# A nanobody against the SSRP1/POB3 N-terminal PH domain

The target was the FACT complex subunit SSRP1/POB3 N-terminal PH domain-containing protein of flowering plants (Mesangiospermae).

Target sequence: MLCLVAMEIRGRKNPGQLKIFSGGILWKKQGGGKAVEVDKADIVGVTWMKVPKTNQLGVQIKDGLYYKFIGFRDQDVTSLTNYFQNTCGLTPAEKQLSVSGRNWGEVDLSGQ

Starting nanobody (the binder), numbered sequentially along the chain: EVQLVESGGGLVQAGGSLRLSCVASGIDISKSVLAWYRQPPGNERDWVATINGGTTAYADSVKGRFTVSRDNAKNTLYLQMNSLEPEDTATYYCWDLSGTIWGQGTLVTVSS

A model of the two together, with the target as the first chain:
């Protein structure tokens, strides 16, 4: 399964592609130069955030790393939720952005 | 508005036990992915444990000694800490994965 989604790094969107395997997930930056690969065994928490026009995926990794992916369609939510449930044993939390306008899921887990 | 309030920290001798509590308001913890982090003096925040649905995960340094749990009726997250070591000395924080809100933390000091 392949999704055209951005990864958010310190508040900036980096367009790319997310690919799902039986062994985990791989994100590659559009145009090359950066890739993030996550072993399914390292995933410890997953959340969806519904925002205007799109869905955001938050993925927490062992050792406190956190990746935020942006631009999922509603049908992607269904497919990826099935993946996390069936492959990682994790049911994603599902949240919706509050009317106060704050974005959920943007957090520096390292304390940086 | 979301608030997380940690408590239960204190001074304890090595080998001792403490139970930390995190009382949440403004979120339903039964529908949330929650984690404990700690910040040792002069160091960065480190991931301790995550509870996602019925699935728990722990940092290698605390496996077998710490247990994360929750009481949905009290909207409270717990961290049971056993066999404490001086290296566990830190301010402990709870955190909701989909949000940006941290509590004030509760200080745990483990003396040798």
């Amino acid at each position: 399964m392949l999704c055209l989604v951005a990864m958010e790094i310190r508040g900036r969107k980096n367009p790319g592609q997310l690919k799902i395997f039986s062994g985990g997930i791989l994100w590659k930056k559009q145009g090359g130069g950066k890739a993030v690969e996550v072993d399914k065994a390292d995933i410890v928490g997953v959340t969806w955030m519904k925002v205007p026009k799109t869905n955001q995926l938050g993925v927490q990794i062992k050792d406190g790393l956190y990746y935020k992916f942006i631009g999922f369609r509603d049908q992607d939510v269904t497919s990826l939720t099935n993946y996390f449930q069936n492959t990682c044993g994790l049911t994603p939390a599902e949240k919706q952005l509050s009317v106060s306008g704050r974005n959920w899921g943007e957090v520096d887990l390292s304390g940086q | 508005e979301v608030q997380l309030v940690e408590s239960g920290g204190g001074l304890v001798q090595a080998g001792g036990s403490l139970r930390l509590s995190c009382v949440a308001s403004g979120i339903d913890i039964s529908k949330s992915v929650l984690a404990w982090y700690r910040q040792p003096p002069g160091n960065e925040r480190d991931w301790v444990a995550t509870i996602n649905g019925g699935t728990t995960a722990y940092a290698d340094s605390v496996k077998g000694r710490f247990t994360v749990s929750r009481d949905n009726a009290k909207n409270t997250l717990y961290l049971q800490m056993n066999s404490l070591e001086p290296e566990d000395t830190a301010t402990y924080y709870c955190w909701d994965l989909s949000g940006t809100i941290w509590g004030q933390g509760t200080l745990v000091t483990v003396s040798s």

All structures and outcomes were computed rather than measured, with each change judged from the predicted interface.

## Around target Q60 and T47

The first design, A35S in the binder's CDR1, was predicted to strengthen binding. The alanine had only grazed target Q60, whereas the serine formed a hydrogen bond with it. Binder Y37 and T50 already bonded to this glutamine, whose amide can both donate and accept, and a small hydroxyl probably added a partner without crowding them. This design became the parent, the one on which further changes were made.

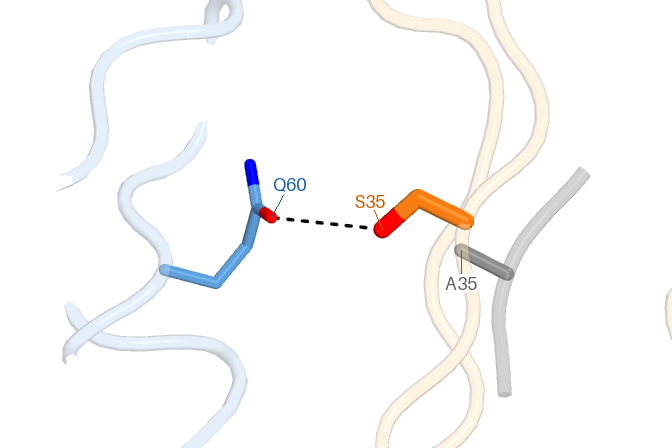
A35S beside target Q60, with the old side chain in gray, the new one in orange and target residues in blue. Each close-up shows one of several predicted models, with close polar atoms joined by dashes; the description keeps to bonds found in a majority of the models.

With L97Y in CDR3, the binder was far less likely to bind, by the model. The leucine had rested against target G45, V46, T47, Q60 and Y66, and with tyrosine no reliable binding arrangement emerged. A long, rigid ring may not have fitted a surface that suited a compact aliphatic side chain.

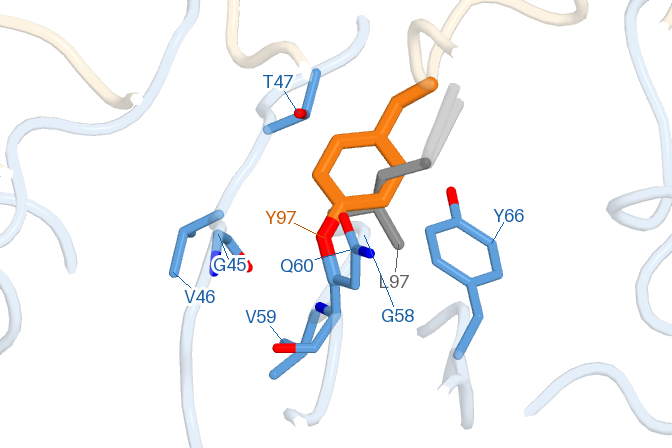
L97Y with target G45, V46, T47, Q60 and Y66.

Next door, S98D ranked lower than the parent. The serine had hydrogen-bonded to target K95. The aspartate formed a salt bridge with that lysine, bonded to target T47 and lay against T47, M49 and K95, while binder V33 also reached T47. These added contacts did not explain the setback, though the cost of stripping water from a carboxylate might have outweighed them.

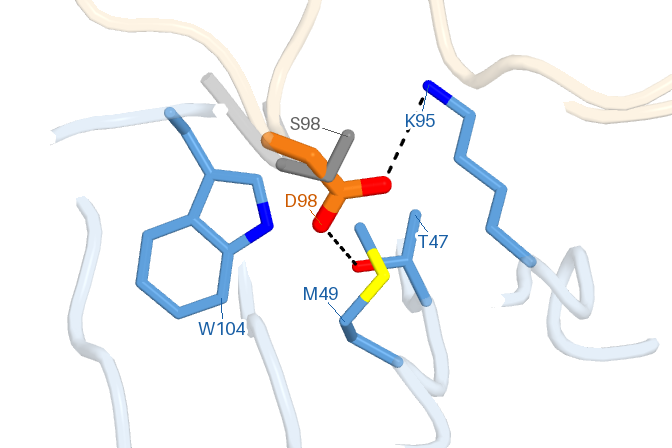
S98D with target T47, M49, K95 and W104.

S35T left the prediction about where it was. Threonine kept the hydrogen bond to target Q60, although the binder shifted its position on the target. The extra methyl group seemed to be tolerated without benefit, and the parent retained serine.

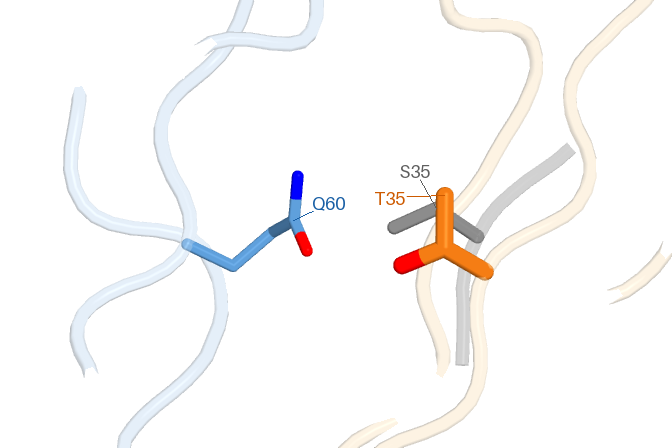
S35T beside target Q60.

## The CDR loops along the target's strands

In CDR2, N52Y came out far behind in the prediction. The asparagine had lain against target G45 and L90 and hydrogen-bonded to the backbone of V46 and T91. The tyrosine variant could not be placed with confidence. A short amide is well suited to pairing with exposed backbone, and a bulky ring presumably could not reproduce that geometry.

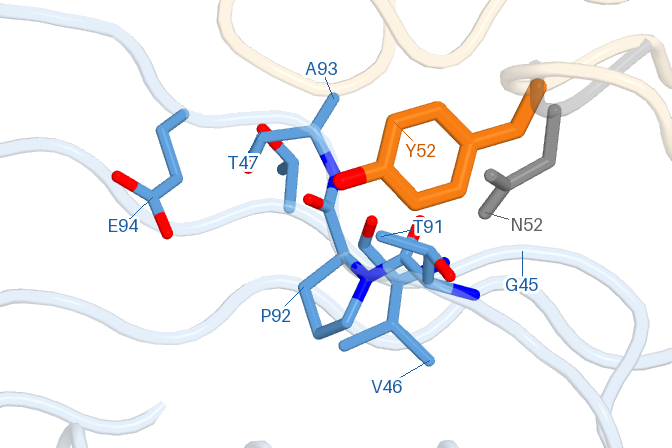
N52Y, superimposed on the parent's pose, with target G45, V46, T47 and T91.

S35D was predicted to weaken binding greatly. Where serine had bonded to target Q60, aspartate left the model without a dependable complex. A carboxylate can accept hydrogen bonds from glutamine, but Q60 offers no compensating charge, which may have made it costly to enclose one here.

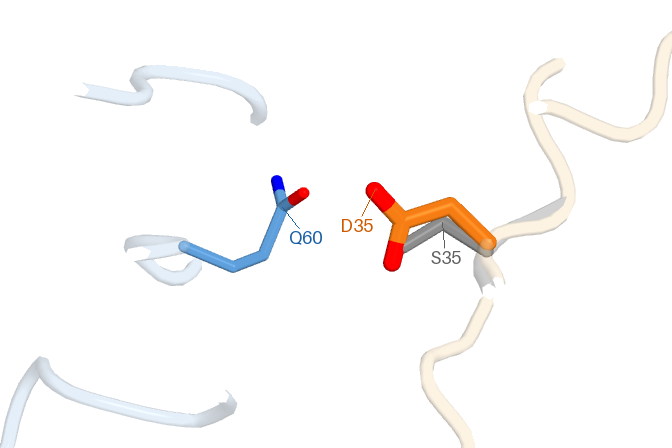
S35D, overlaid on the parent's pose, beside target Q60.

The CDR3 change D96T also ranked far lower. The aspartate had formed a salt bridge with target K95, and with threonine the binding mode became uncertain. Loss of the charge pair was one possible cause, but a branched residue could also have altered the shape of the loop that carries binder L97.

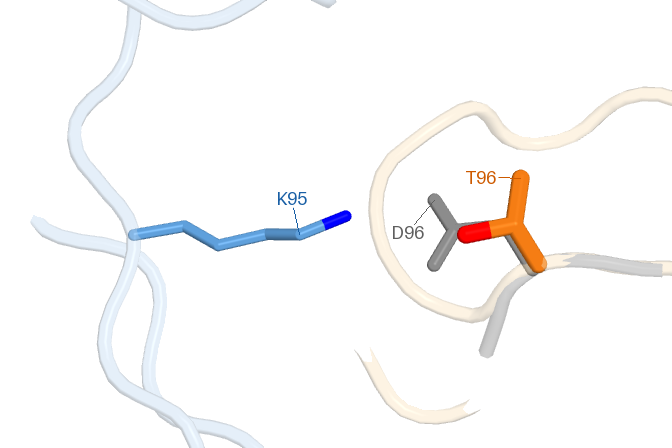
D96T, laid onto the parent's pose, beside target K95.

By the model, V33Y in CDR1 made binding much less likely. The valine had made only glancing contact with target G45, V46 and A93, and the tyrosine variant found no convincing placement. Light contact evidently did not guarantee spare room: so close to the target strand, a large ring may have held the surfaces apart.

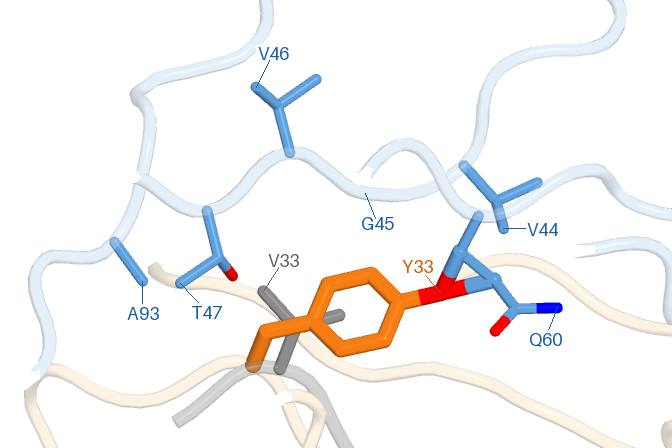
V33Y with target G45, V46, T47 and A93.

S35W fell far behind the parent in the prediction. It replaced the hydroxyl that bonded to target Q60 with the largest side chain available, and no trustworthy complex resulted. A site that had accepted alanine, serine and threonine was probably too confined for an indole.

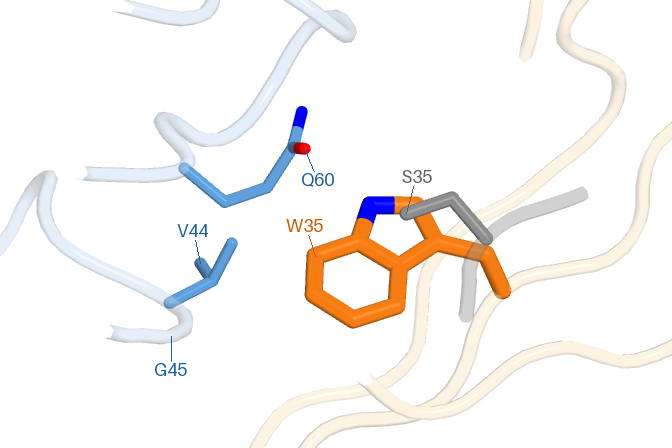
S35W with target V44, G45 and Q60.

The N52T design was predicted to bind much more weakly. Threonine merely brushed target V44, G45 and T91, without asparagine's bonds to the backbone of V46 and T91, and binder T55 no longer rested against target L90. Together with the tyrosine result, this suggested that the position needed the particular reach and bonding pattern of an amide, which a hydroxyl could not supply.

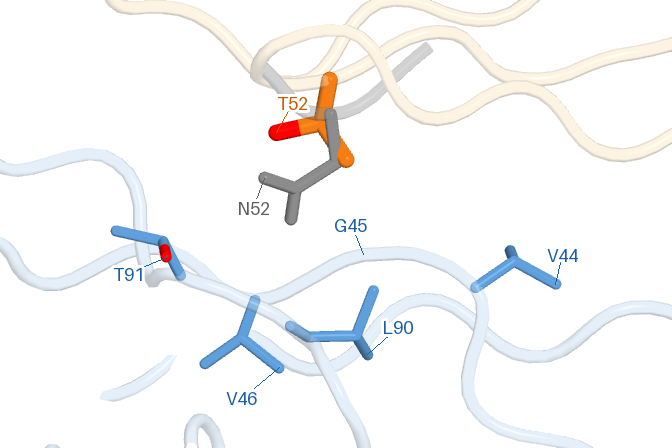
N52T with target V44, G45, V46, L90 and T91.

## CDR1 facing target K95 and Q60

Changing CDR1 by S32V gave a design that ranked lower. The serine had hydrogen-bonded to target K95, while valine, which has no polar group in its side chain, only skimmed target A93. The likely cost was a lost bond with little packing in return.

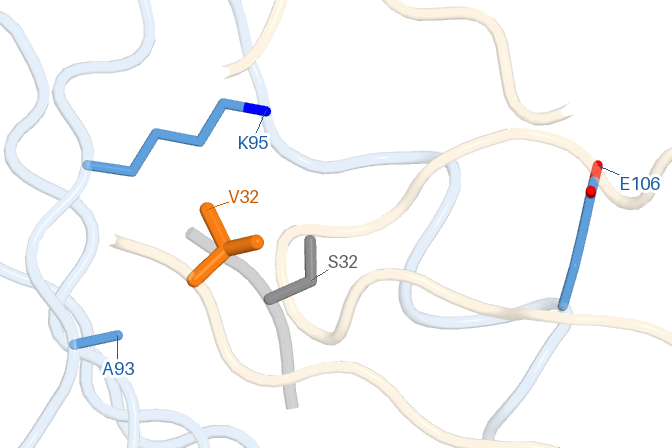
S32V with target A93, K95 and E106.

The neighboring change, K31T, came out ahead in the prediction. The binder's lysine had made only faint contact with target A93, E94 and K95. Threonine bonded to K95 through both its side chain and its backbone, and the backbone of binder D28 gained a bond to the same residue. Exchanging a positive charge for a short hydroxyl side chain plausibly let CDR1 approach the target lysine more closely.

Meanwhile, target K95 lost its salt bridge with binder D96 and its hydrogen bond with binder S98. That bridge was therefore dispensable in this setting, and may not have been the whole explanation for D96T. The design carrying A35S and K31T became the parent.

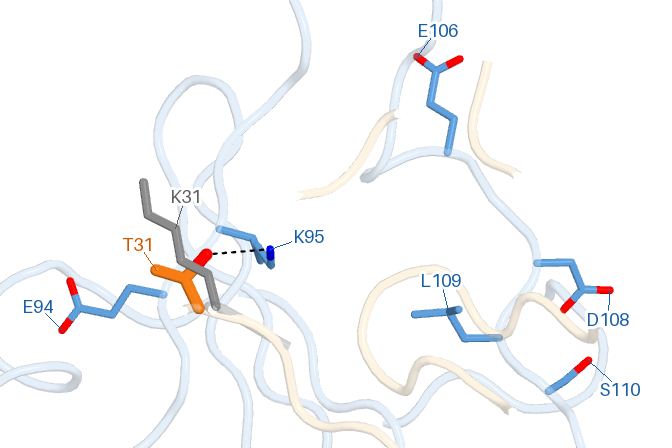
K31T with target E94, K95 and E106.

S35H made the new parent far less likely to bind, by the model. Serine's bond to target Q60 gave way to a complex too uncertain to interpret. Histidine can form hydrogen bonds, but its ring was probably too large, in keeping with a site that had tolerated only small, uncharged residues.

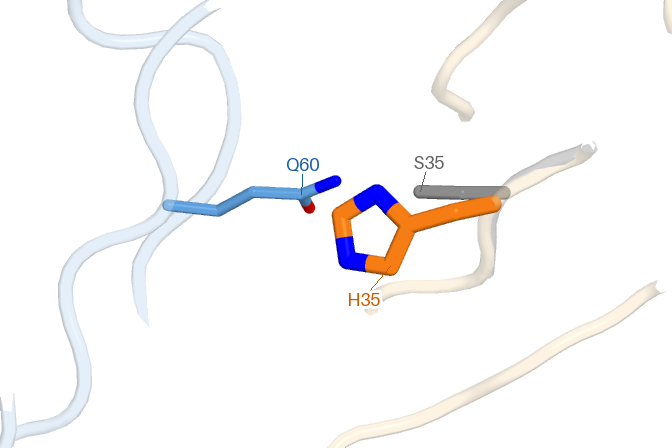
S35H, superimposed on the parent's pose, beside target Q60.

## Target M49, V44 and the rim of the interface

With G99Y in CDR3, the binder was predicted to bind more tightly. Glycine had made no consistent contact, whereas tyrosine settled against target M49 and K95. Methionine and the hydrocarbon stretch of lysine both offer good surfaces for an aromatic ring, which likely accounted for the gain. Nearby, binder L97 gained contact with target G45, and binder S98 bonded to target T47 and leaned on K95, although binder T31 lost its backbone bond to that lysine. G99Y joined A35S and K31T in the parent.

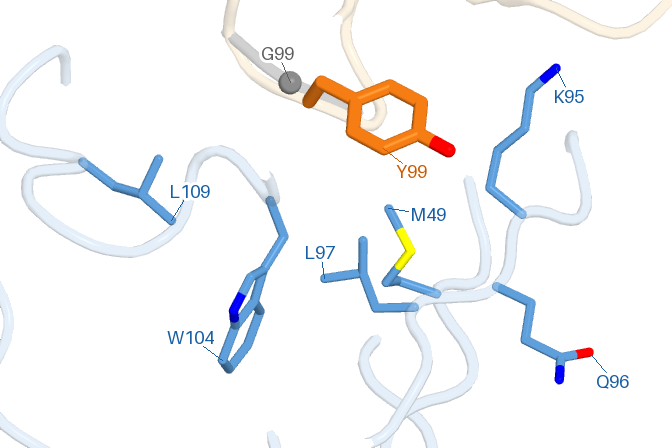
G99Y with target M49, K95, Q96 and W104.

T50L in CDR2 was predicted to weaken binding sharply. Threonine had both touched target V44 and hydrogen-bonded to Q60. Leucine touched both residues but could not form the bond. Binder S35 also lost its bond to Q60, and binder W47 and N52 lost contact with target V44 and G45, respectively.

New contacts appeared from binder V33 to target T47, from binder L97 to target G58, and from binder N52 to the backbone of target V44, but they did not compensate. The larger nonpolar side chain seemed to have disrupted the polar network around Q60.

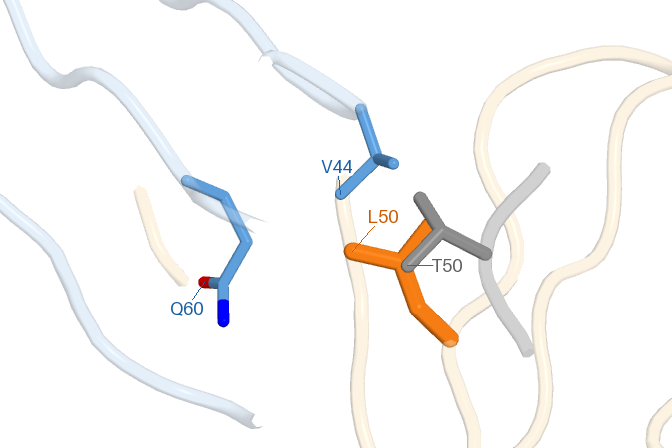
T50L with target V44 and Q60.

Y99D ranked far below the parent. In place of tyrosine's packing against target M49 and K95, aspartate made only marginal contact with M49, and binder S98 lost its packing against target T47. No salt bridge to K95 appeared. With tyrosine ahead of both glycine and aspartate, this position seemed to reward a broad, largely nonpolar surface.

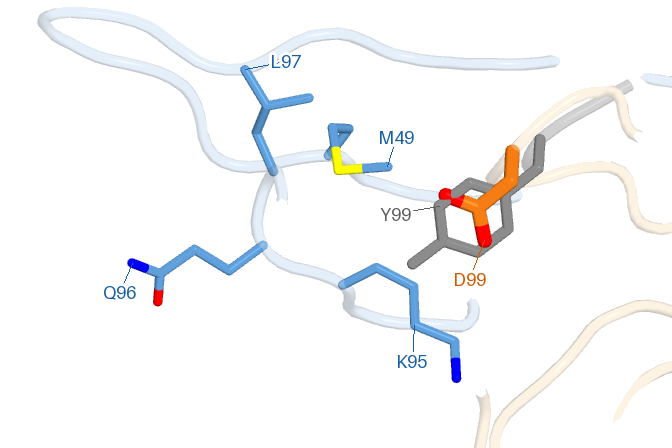
Y99D with target M49, K95 and Q96.

D28Y in CDR1 made no appreciable difference to the ranking. The aspartate had only slight contact with target K95 in this parent, while tyrosine lay against target E106 and bonded to it through the binder's backbone. Binder T31 regained its backbone bond to K95, and binder Y99 reached target N103. Why these additions brought no gain was unclear from the contacts, and the change was not kept.

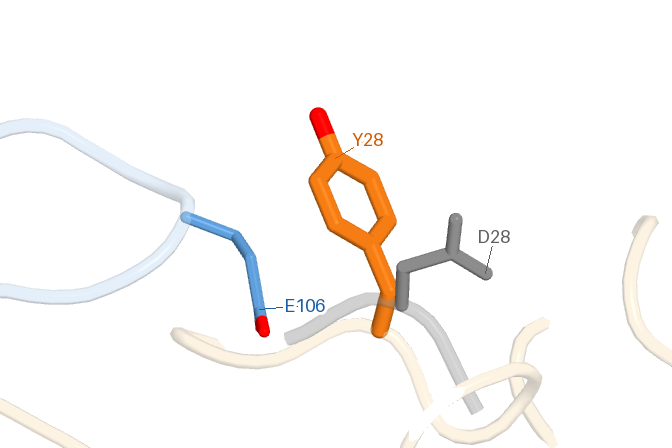
D28Y beside target E106.

## The whole interface

The best design combined A35S, K31T and G99Y. It ranked far higher than the starting nanobody, and its interface was modelled with confidence.

Final sequence: EVQLVESGGGLVQAGGSLRLSCVASGIDISTSVLSWYRQPPGNERDWVATINGGTTAYADSVKGRFTVSRDNAKNTLYLQMNSLEPEDTATYYCWDLSYTIWGQGTLVTVSS

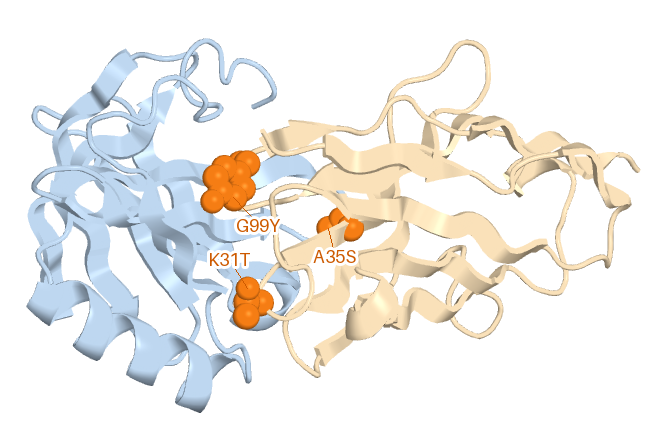
The final complex, with the target in pale blue, the binder in pale orange and the side chains that differ from the start as orange spheres.

## What this target wants from a binder

Around target Q60, the predictions favored neutral hydrogen-bonding partners: binder S35, Y37 and T50. Position 35 did best with serine or threonine and rejected both rings and a negative charge, while position 50 preferred its hydroxyl to a leucine.

Along the target strand from V44 to T47, they favored a close fit, with leucine at binder position 97, valine at 33 and asparagine at 52, the last bonding to the backbone of target V46 and T91. Tyrosine was strongly disfavored at all three. Binder W47 and A57 against target V44, T55 against L90, and W95 and T100 against Y66 completed the modelled interface, though none was varied.

Near target K95, the predictions favored short hydroxyl side chains at binder positions 31, 32 and 98, with an aromatic ring at 99 lying against target M49 and K95. Aspartate was worth keeping at 96, even without a lasting salt bridge, but was a poor choice at 98 and 99. Overall, the model favored small polar groups and snug packing at the center and extra bulk beside target M49, and additional contacts alone did not make a design rank higher.